# Antibody variants against a GIY-YIG nuclease family protein from Bacteroidota

Target sequence: MNSPLPYCVYILFSEKDYLLYIGFTANLKKRIETHNAGGNKSTAYRRPLQLIFCEYYIFEQDARKREKYFKTTMGKKAIKLMLAGTLEKLGYKSFQTIKLSILHEDE

Starting antibody Fv (heavy chain H:, light chain L:, each numbered sequentially): VH: EVQLVESGGGLVQPGGSLRLSCAASGFSIRRYAIHWVRQAPGKGLEWVARISLSEGTTRYADSVKGRFTISADTSKNTAYLQMNSLRAEDTAVYYCARDGPSITLVPTGFEYWGQGTLVTVSS VL: DIQMTQSPSSLSASVGDRVTITCRASQDIKRFLFDALAWYQQKPGKAPKLLIYWASSLQSGVPSRFSGSGSGTDFTLTISSLQPEDFATYYCQQSGSGPYTFGQGTKVEIK

The two are predicted to dock like this:
């Protein structure tokens, strides 16, 4: 059993730029291998990366809706609250920087 | 470029002490764990110790617990291994190594190693 | 502590041969999505070089003739077509539980 449920929304932290990446996948293991090997153009130059959050859904539509939510202003606030301890331990300079980073990843 | 350079090895008598240094460049030891791994002449690799400043933890192999202390000086970006109560079986080449990126909390192994420094414990 | 047992301790093979080295962990080392298992190559007088991580992921710059397989407690390193530069000692290492441990090594000799 490599996955609890079929669809995953995940968050990576970049050790290079101290910013986040929000993603969706039907195969987290393979997606993480690809990110780590530099096979994702959005994250290749942002390595090393650290997986800091994931959640799983039965239906693809619910997972994609959740990914879209995390990329909104309210979603960024939720991430800040959910991961406050993690973000502090990783050494983020401010929550303002995190908000700006999340918005740019929507593009 | 990531580099690790060990220093401080040498000849020491049983019961003596020695401090090894691992000077890091190309990354911050505040963000990456440093490990010590040793290899006795003609023998295999043995993990010795780990320090992670980001986690605030140290770990030791049972064979060195109570005798060895791993530490770090962030102003010099350098890790240290203080070796006390040395025994003949501590004779080895000592390598320092950095963990690879931890994208899922599962270590990827040691991508970067120093050249090693020889410690000889004999009377 | 998790003990790692490699087999064989040594082997001799010809250039072009397929070589297989096994490694067994005394306990399951699967963690979350990945097995915490790495393979290293070490040549005399040199530091070890990482070949494979997460049991089956090829490290950057490592030739594709190297591959890793297995899960849980039983792992395999394969060299599909042995080359003269592959003369070395190979180690597996677990990082699923501290203290980390290495296998005893497998010396590969080229005939």
């Amino acid at each position: 059993m490599n996955s609890p449920l079929p669809y995953c929304v995940y968050i990576l932290f970049s050790e290079k730029d101290y910013l986040l990446y929000i993603g969706f996948t039907a195969n987290l293991k393979k997606r993480i291998e690809t990110h780590n090997a530099g096979g994702n153009k959005s994250t290749a130059y942002r390595r090393p990366l650290q997986l800091i959050f994931c959640e799983y859904y039965i239906f693809e539509q619910d997972a994609r809706k959740r990914e879209k939510y995390f990329k909104t202003t309210m979603g960024k606030k939720a991430i800040k609250l959910m991961l406050a301890g993690t973000l502090e331990k990783l050494g983020y300079k401010s929550f303002q920087t995190i908000k700006l980073s999340i918005l740019h990843e929507d593009e | 470029e990531v580099q690790l350079v060990e220093s401080g090895g040498g000849l020491v008598q049983p019961g003596g002490s020695l401090r090894l240094s691992c000077a890091a460049s190309g990354f911050s030891i505040r963000r990456y764990a440093i490990h010590w791994v040793r290899q006795a002449p003609g023998k295999g690799l043995e993990w010795v110790a780990r320090i992670s400043l980001s986690e605030g933890t140290t770990r030791y192999a049972d064979s060195v617990k109570g005798r060895f202390t791993i530490s770090a000086d962030t102003s010099k970006n350098t890790a240290y291994l203080q070796m006390n109560s040395l025994r003949a079986e501590d004779t080895a080449v000592y390598y320092c190594a950095r963990d690879g990126p931890s994208i899922t909390l599962v270590p990827t192994g040691f991508e970067y190693w120093g050249q090693g420094t020889l410690v000889t414990v004999s009377s | 502590d998790i003990q790692m047992t490699q087999s064989p301790s040594s082997l001799s093979a010809s250039v072009g041969d397929r070589v297989t080295i096994t490694c067994r962990a005394s306990q399951d080392i699967k963690r979350f999505l990945f097995d915490a298992l790495a393979w290293y190559q070490q040549k005399p007088g040199k530091a070890p070089k990482l070949l494979i991580y997460w049991a089956s992921s090829l490290q950057s710059g490592v030739p594709s003739r190297f591959s890793g397989s297995g899960s849980g407690t039983d792992f395999t390193l394969t060299i599909s077509s042995l080359q003269p530069e592959d003369f070395a000692t190979y180690y597996c290492q677990q990082s699923g539980s501290g203290p980390y441990t290495f296998g005893q090594g497998t010396k590969v000799e080229i005939k």

All structures and effects on binding described here were computed, and none was measured.

## L:K30F and L:W54M

Swapping K to F at position L:30 and W to M at L:54 was predicted to destabilize the complex severely. In the starting design, L:K30 in CDR-L1 hydrogen-bonded to target N2, and L:W54 in CDR-L2 lay against target helix residues I32, E33 and N36. The mutant could not be placed reliably, perhaps because flexible methionine replaced a broad ring poorly.

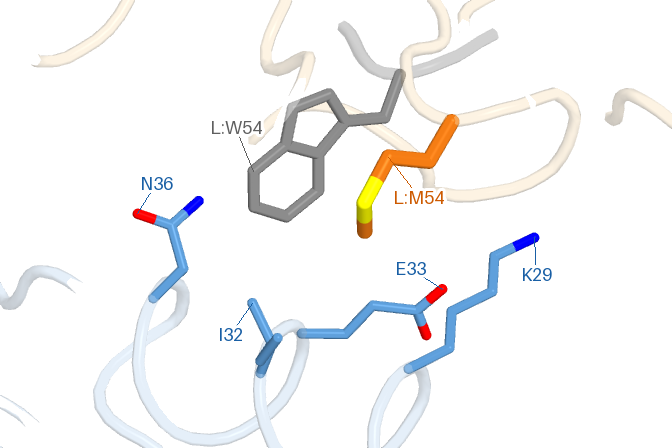
L:W54M beside target K29, I32, E33 and N36, with the old side chain gray, the new one orange and target residues blue. The close-ups each come from a single predicted structure, whose polar contacts are dashed; the description keeps to bonds found in a majority of the models.

## H:I103Q and L:W54F

A large predicted destabilization followed I to Q at H:103 and W to F at L:54. H:I103 in CDR-H3 had nestled among target L12, I32, N36, L49 and Q50, with a backbone-to-backbone hydrogen bond to L51. No dependable pose emerged. Glutamine's polar amide probably suited this partly hydrophobic site badly, although the smaller ring at L:54 may also have mattered.

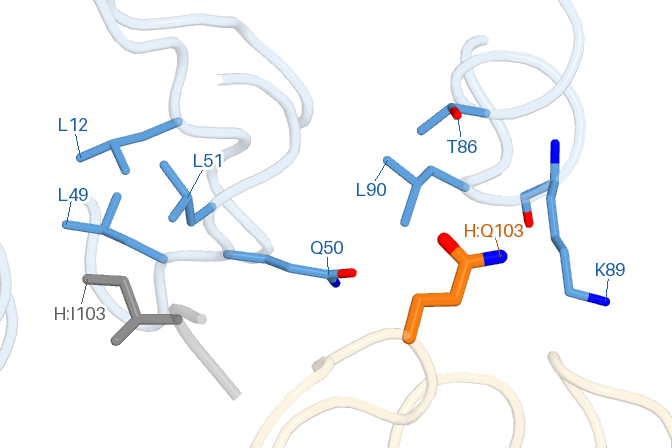
H:I103Q laid onto the earlier pose, near target L12, L49, Q50 and L51.

## L:K30G and L:L33F

Changing K to G at L:30 and L to F at L:33 destabilized the modelled complex. Glycine gave up the hydrogen bond to target N2. L:F33 kept the leucine's contact with target L28 and added K29, but neighbouring L:F32 lost target L51, suggesting that the loop had settled less favorably.

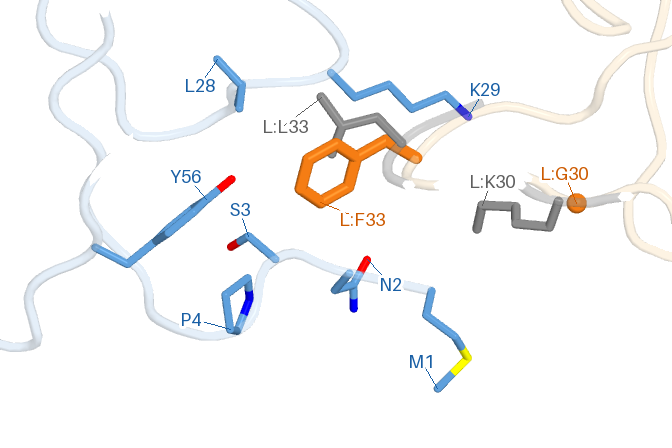
L:L33F and L:K30G near target N2, L28 and K29.

## H:Y32W and L:F32W

The mutant with Y to W at H:32 and F to W at L:32 was predicted to stabilize the complex and became the best design so far. L:F32 had rested against target L51 alone, whereas tryptophan also reached L28 and I32, bridging hydrophobic side chains of the strand and helix. H:32 in CDR-H1 went from grazing target E15 and P48 to grazing only P48. The light-chain swap thus seemed the likelier contributor, though it was not tested alone.

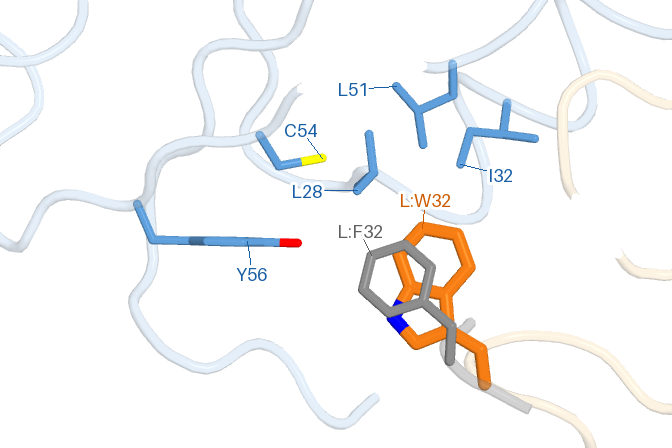
L:F32W among target L28, I32 and L51.

## H:R31H, L:W32Y and L:L33T

Together, R to H at H:31, W to Y at L:32 and L to T at L:33 were predicted to destabilize the complex sharply. H:R31 had hydrogen-bonded to target Y18, while L:W32 and L:L33 had covered target L28, K29, I32 and L51 between them. The mutant's placement was uncertain. Shortening the arginine and trimming hydrophobic surface from CDR-L1 were both plausible causes.

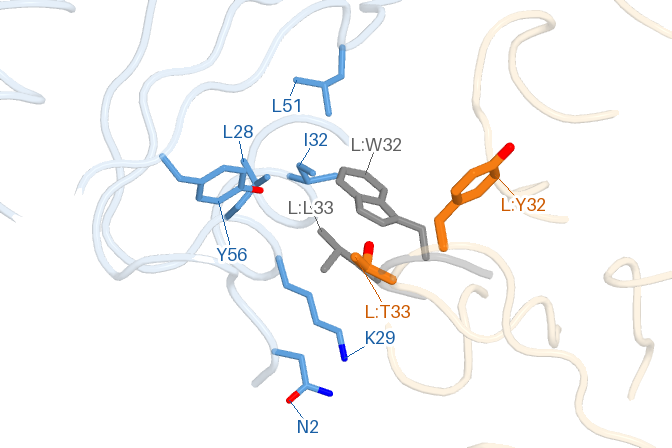
L:W32Y and L:L33T laid onto the earlier pose, near target L28, K29, I32 and L51.

## H:I103V and H:T104V

With I to V at H:103 and T to V at H:104, the prediction was a more stable complex, and both swaps were carried forward. H:V103 preserved the isoleucine's packing against target I32, H35, N36, L49 and L51, and its backbone hydrogen bonds to N36 and L51. H:V104 added target L51 to the threonine's contact with I32, plausibly because a methyl suited these nonpolar neighbours better than a hydroxyl. L:K30 also regained its bond to target N2.

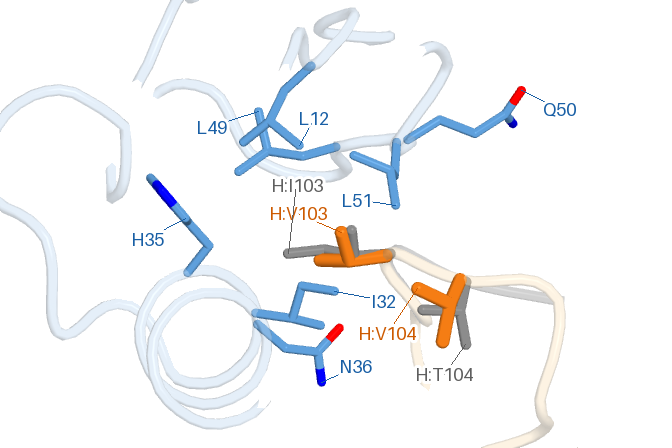
H:I103V and H:T104V beside target I32, H35, N36, L49 and L51.

## L:L33Y and L:F34L

Replacing L with Y at L:33 and F with L at L:34 strongly destabilized the predicted complex. L:L33 had touched target N2, L28 and K29, and L:F34 had lain along K29, I32 and E33. The antibody now adopted another pose, with L:Y33 against target I32 and L51 and hydrogen-bonded to the L51 backbone, and L:L34 against Q50. These new contacts apparently did not repay the loss of the original fit.

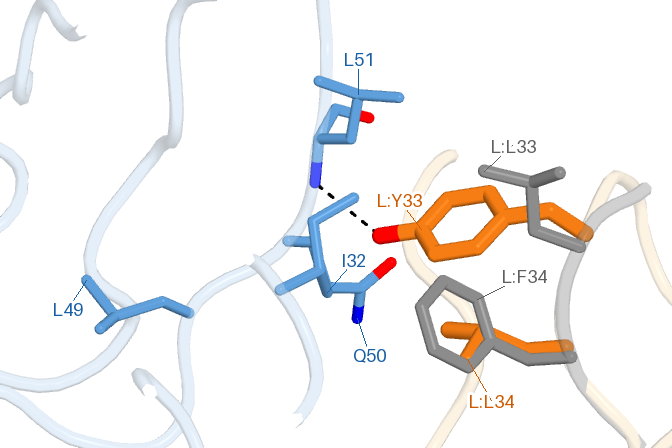
L:L33Y and L:F34L near target I32, Q50 and L51, with the old binder laid onto the new pose.

## H:V104T and L:W32F

Reverting V to T at H:104 and W to F at L:32 was predicted to destabilize the complex. H:T104 lost target L51, L:F32 lost target L28 and I32, and L:L33 no longer reached target N2. The result supported the value of the earlier hydrophobic gains without separating their contributions.

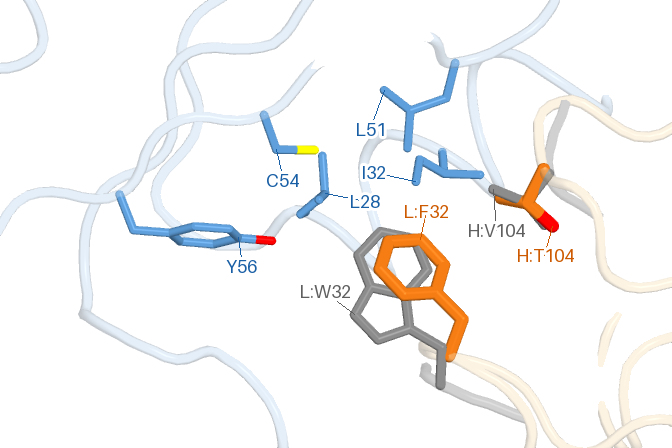
L:W32F and H:V104T near target L28, I32 and L51.

## H:P101L, H:S102F and L:S57R

The computed complex was greatly destabilized by P to L at H:101, S to F at H:102 and S to R at L:57. H:P101 had rested on target P48, H:S102 had brushed N36 and L49, and L:S57 had brushed E33. No credible pose remained. Arginine might have paired with that glutamate, but added bulk and the loss of proline's rigidity may have disrupted CDR-H3.

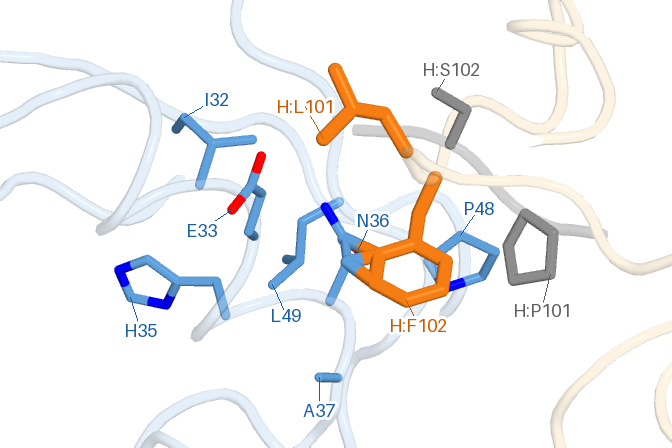
H:S102F and H:P101L near target N36, P48 and L49.

## L:F34L, L:Y53G and L:W54F

Swapping F to L at L:34, Y to G at L:53 and W to F at L:54 brought a steep fall in predicted stability. The original rings had covered target K29, I32, E33 and N36, with framework residue L:Y53 hydrogen-bonding to N36. Shrinking them all probably left too little surface against the helix, and the mutant found no settled orientation.

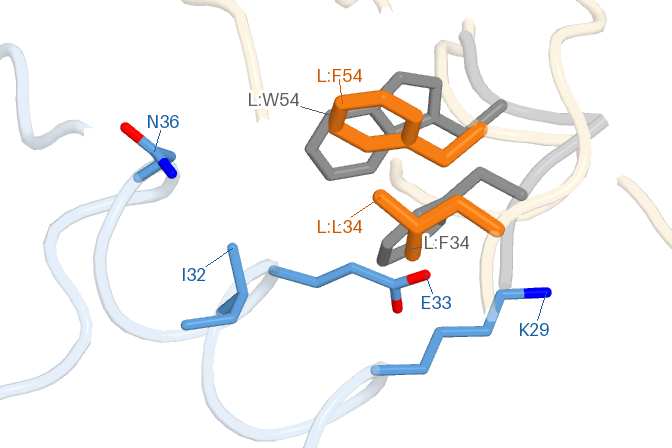
L:F34L and L:W54F beside target K29, I32, E33 and N36.

## H:D99E, H:L105P and L:P99I

D to E at H:99, L to P at H:105 and P to I at L:99 were predicted to stabilize the complex, giving a new best design so far. None of these CDR3 positions touched the target consistently before or after, and L:K30 and L:L33 lost their contacts with target N2. The contacts therefore did not explain the gain. An effect on loop shape was one possibility.

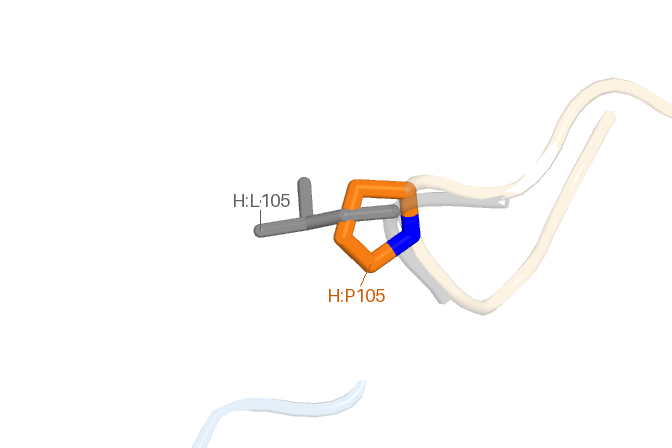
H:L105P, with no target residue close enough to be drawn.

## L:L33F and L:S56V

A mutant carrying L to F at L:33 and S to V at L:56 was predicted to be far less stable in the complex. L:F33 retained target L28 and K29 and added M1, while L:56 still only skimmed target E33. Farther away, H:R31 lost its salt bridge to target E15 and H:P101 its backbone hydrogen bond to N36. Extra light-chain bulk may have nudged the heavy chain out of place.

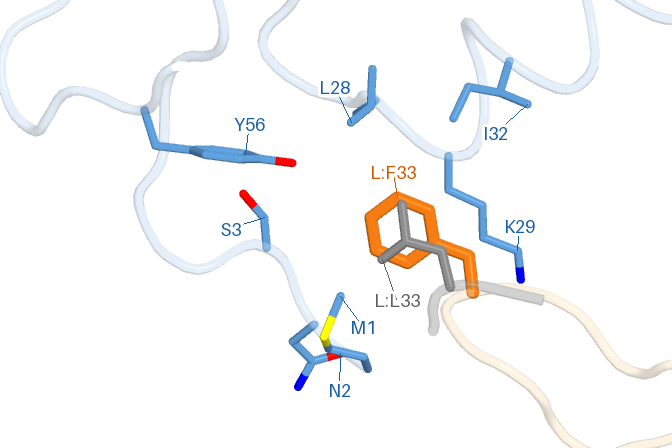
L:L33F near target M1, L28 and K29.

## L:L33D and L:S57V

Changing L to D at L:33 and S to V at L:57 was predicted to destabilize the complex markedly. L:D33 traded packing on target L28 and K29 for a backbone hydrogen bond to K29. The pose shifted, and L:W32 lost target L28, I32 and L51. L:V57 pressed closer to target E33, and H:R31 gained hydrogen bonds to Y18 and the E15 backbone, but these evidently could not replace the hydrophobic contacts.

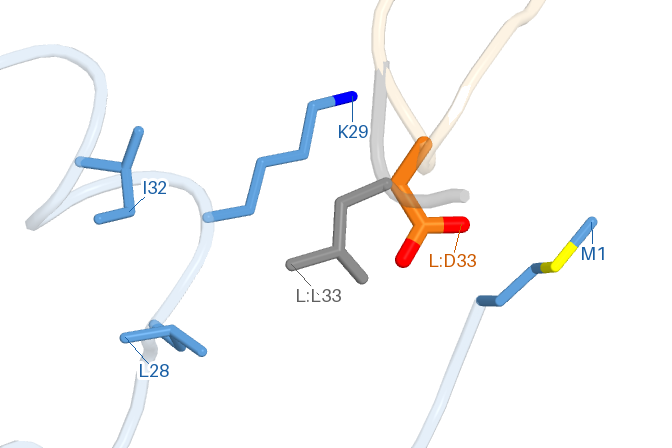
L:L33D near target L28, K29 and I32.

## L:L33K and L:W54V

Severe destabilization was predicted for L to K at L:33 with W to V at L:54. The model could not position this mutant with confidence. Lysine put a positive charge where leucine had met target L28 and K29, and valine was probably too small to span target I32, E33 and N36 as tryptophan had.

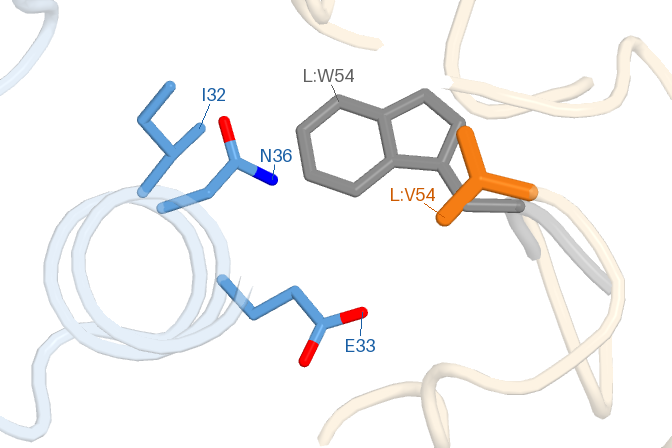
L:W54V laid onto the earlier pose, beside target I32, E33 and N36.

## H:S102G, H:V104T and L:S56T

The combination of S to G at H:102, V to T at H:104 and S to T at L:56 heavily destabilized the modelled complex. H:T104 again lost target L51, H:102 stopped brushing target N36, and L:56 stayed marginal at E33. Both H:P101 and H:V103 lost backbone hydrogen bonds to target N36, possibly because glycine loosened the loop between them.

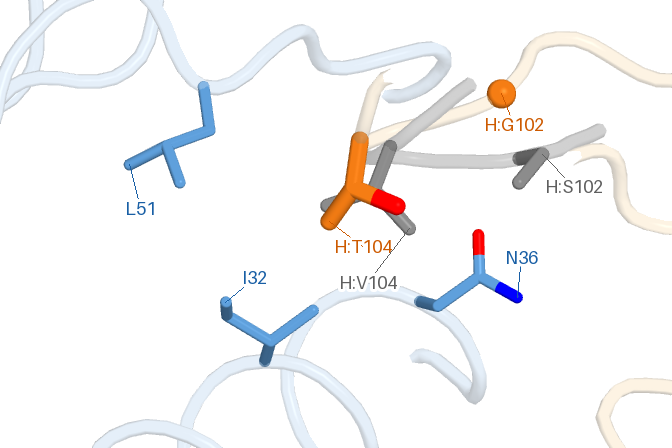
H:V104T and H:S102G near target I32, N36 and L51.

## H:V103W and L:F34Q

V to W at H:103 and F to Q at L:34 were predicted to destabilize the complex greatly. No trustworthy pose was obtained. Tryptophan was probably too large for the valine's place among target I32, N36 and L51, and glutamine removed the ring that had covered target K29, I32 and E33.

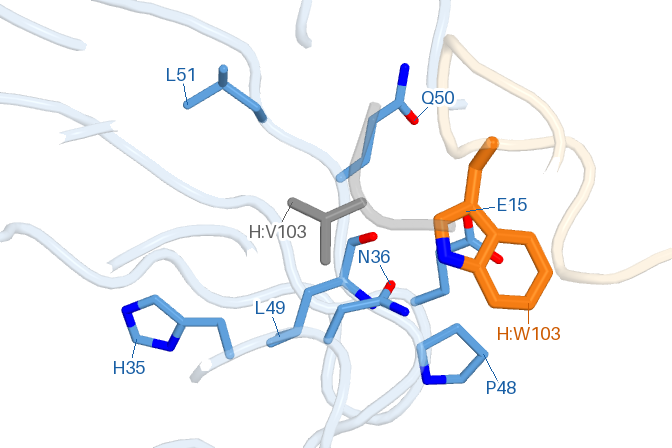
H:V103W laid onto the earlier pose, near target H35, N36, L49 and L51.

## H:V104I and L:A36L

Swapping V to I at H:104 and A to L at L:36 led to a large predicted destabilization. H:I104 touched target I32 and L51 just as valine had, and L:36 in CDR-L1 made no lasting target contact in either form. The contacts offered no explanation, though crowding within the antibody was conceivable.

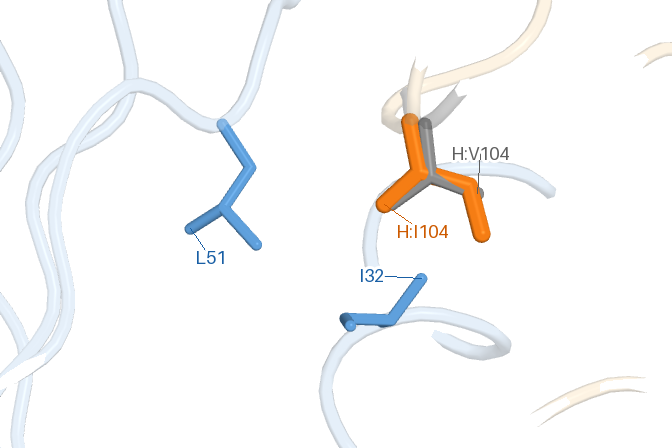
H:V104I beside target I32 and L51.

## The resulting design

The best design overall carried H:Y32W, H:D99E, H:I103V, H:T104V, H:L105P, L:F32W and L:P99I. Its interface was modelled with confidence, and its complex was predicted to be far more stable than the starting one.

Final sequence: VH: EVQLVESGGGLVQPGGSLRLSCAASGFSIRRWAIHWVRQAPGKGLEWVARISLSEGTTRYADSVKGRFTISADTSKNTAYLQMNSLRAEDTAVYYCAREGPSVVPVPTGFEYWGQGTLVTVSS VL: DIQMTQSPSSLSASVGDRVTITCRASQDIKRWLFDALAWYQQKPGKAPKLLIYWASSLQSGVPSRFSGSGSGTDFTLTISSLQPEDFATYYCQQSGSGIYTFGQGTKVEIK

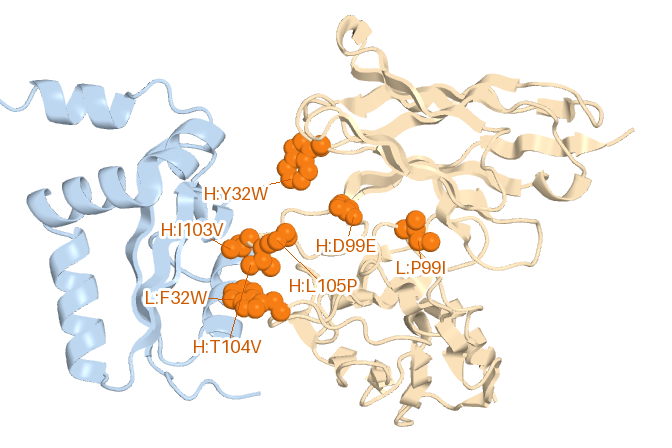
The whole final complex, with the target pale blue, the binder pale orange and side chains that differ from the start as orange spheres.

## What the predictions favored for this target

The predictions favored hydrophobic coverage of target L28, I32 and L51. That meant tryptophan at L:32, leucine at L:33 and compact valines at H:103 and H:104. Aromatic L:F34 and L:W54 extended the coverage along the target helix from K29 to N36.

Polar contacts framed this patch. Target N36 hydrogen-bonded to L:Y53 and the backbones of H:P101 and H:V103, and H:V103 also paired with the target L51 backbone. At the loops, H:R31 formed a salt bridge with target E15 and H:W32 rested on P48. Contact with target N2 appeared dispensable.

The predictions disfavored mutants with smaller side chains at L:32, L:34 or L:54, aromatic or polar replacements at L:33, glutamine or tryptophan at H:103, threonine at H:104, or changes at H:101 and H:102. Because swaps always came in groups, these preferences remained inferences. New contacts were no reason to accept a swap when they came at the cost of the hydrophobic patch or the backbone bonds to target N36.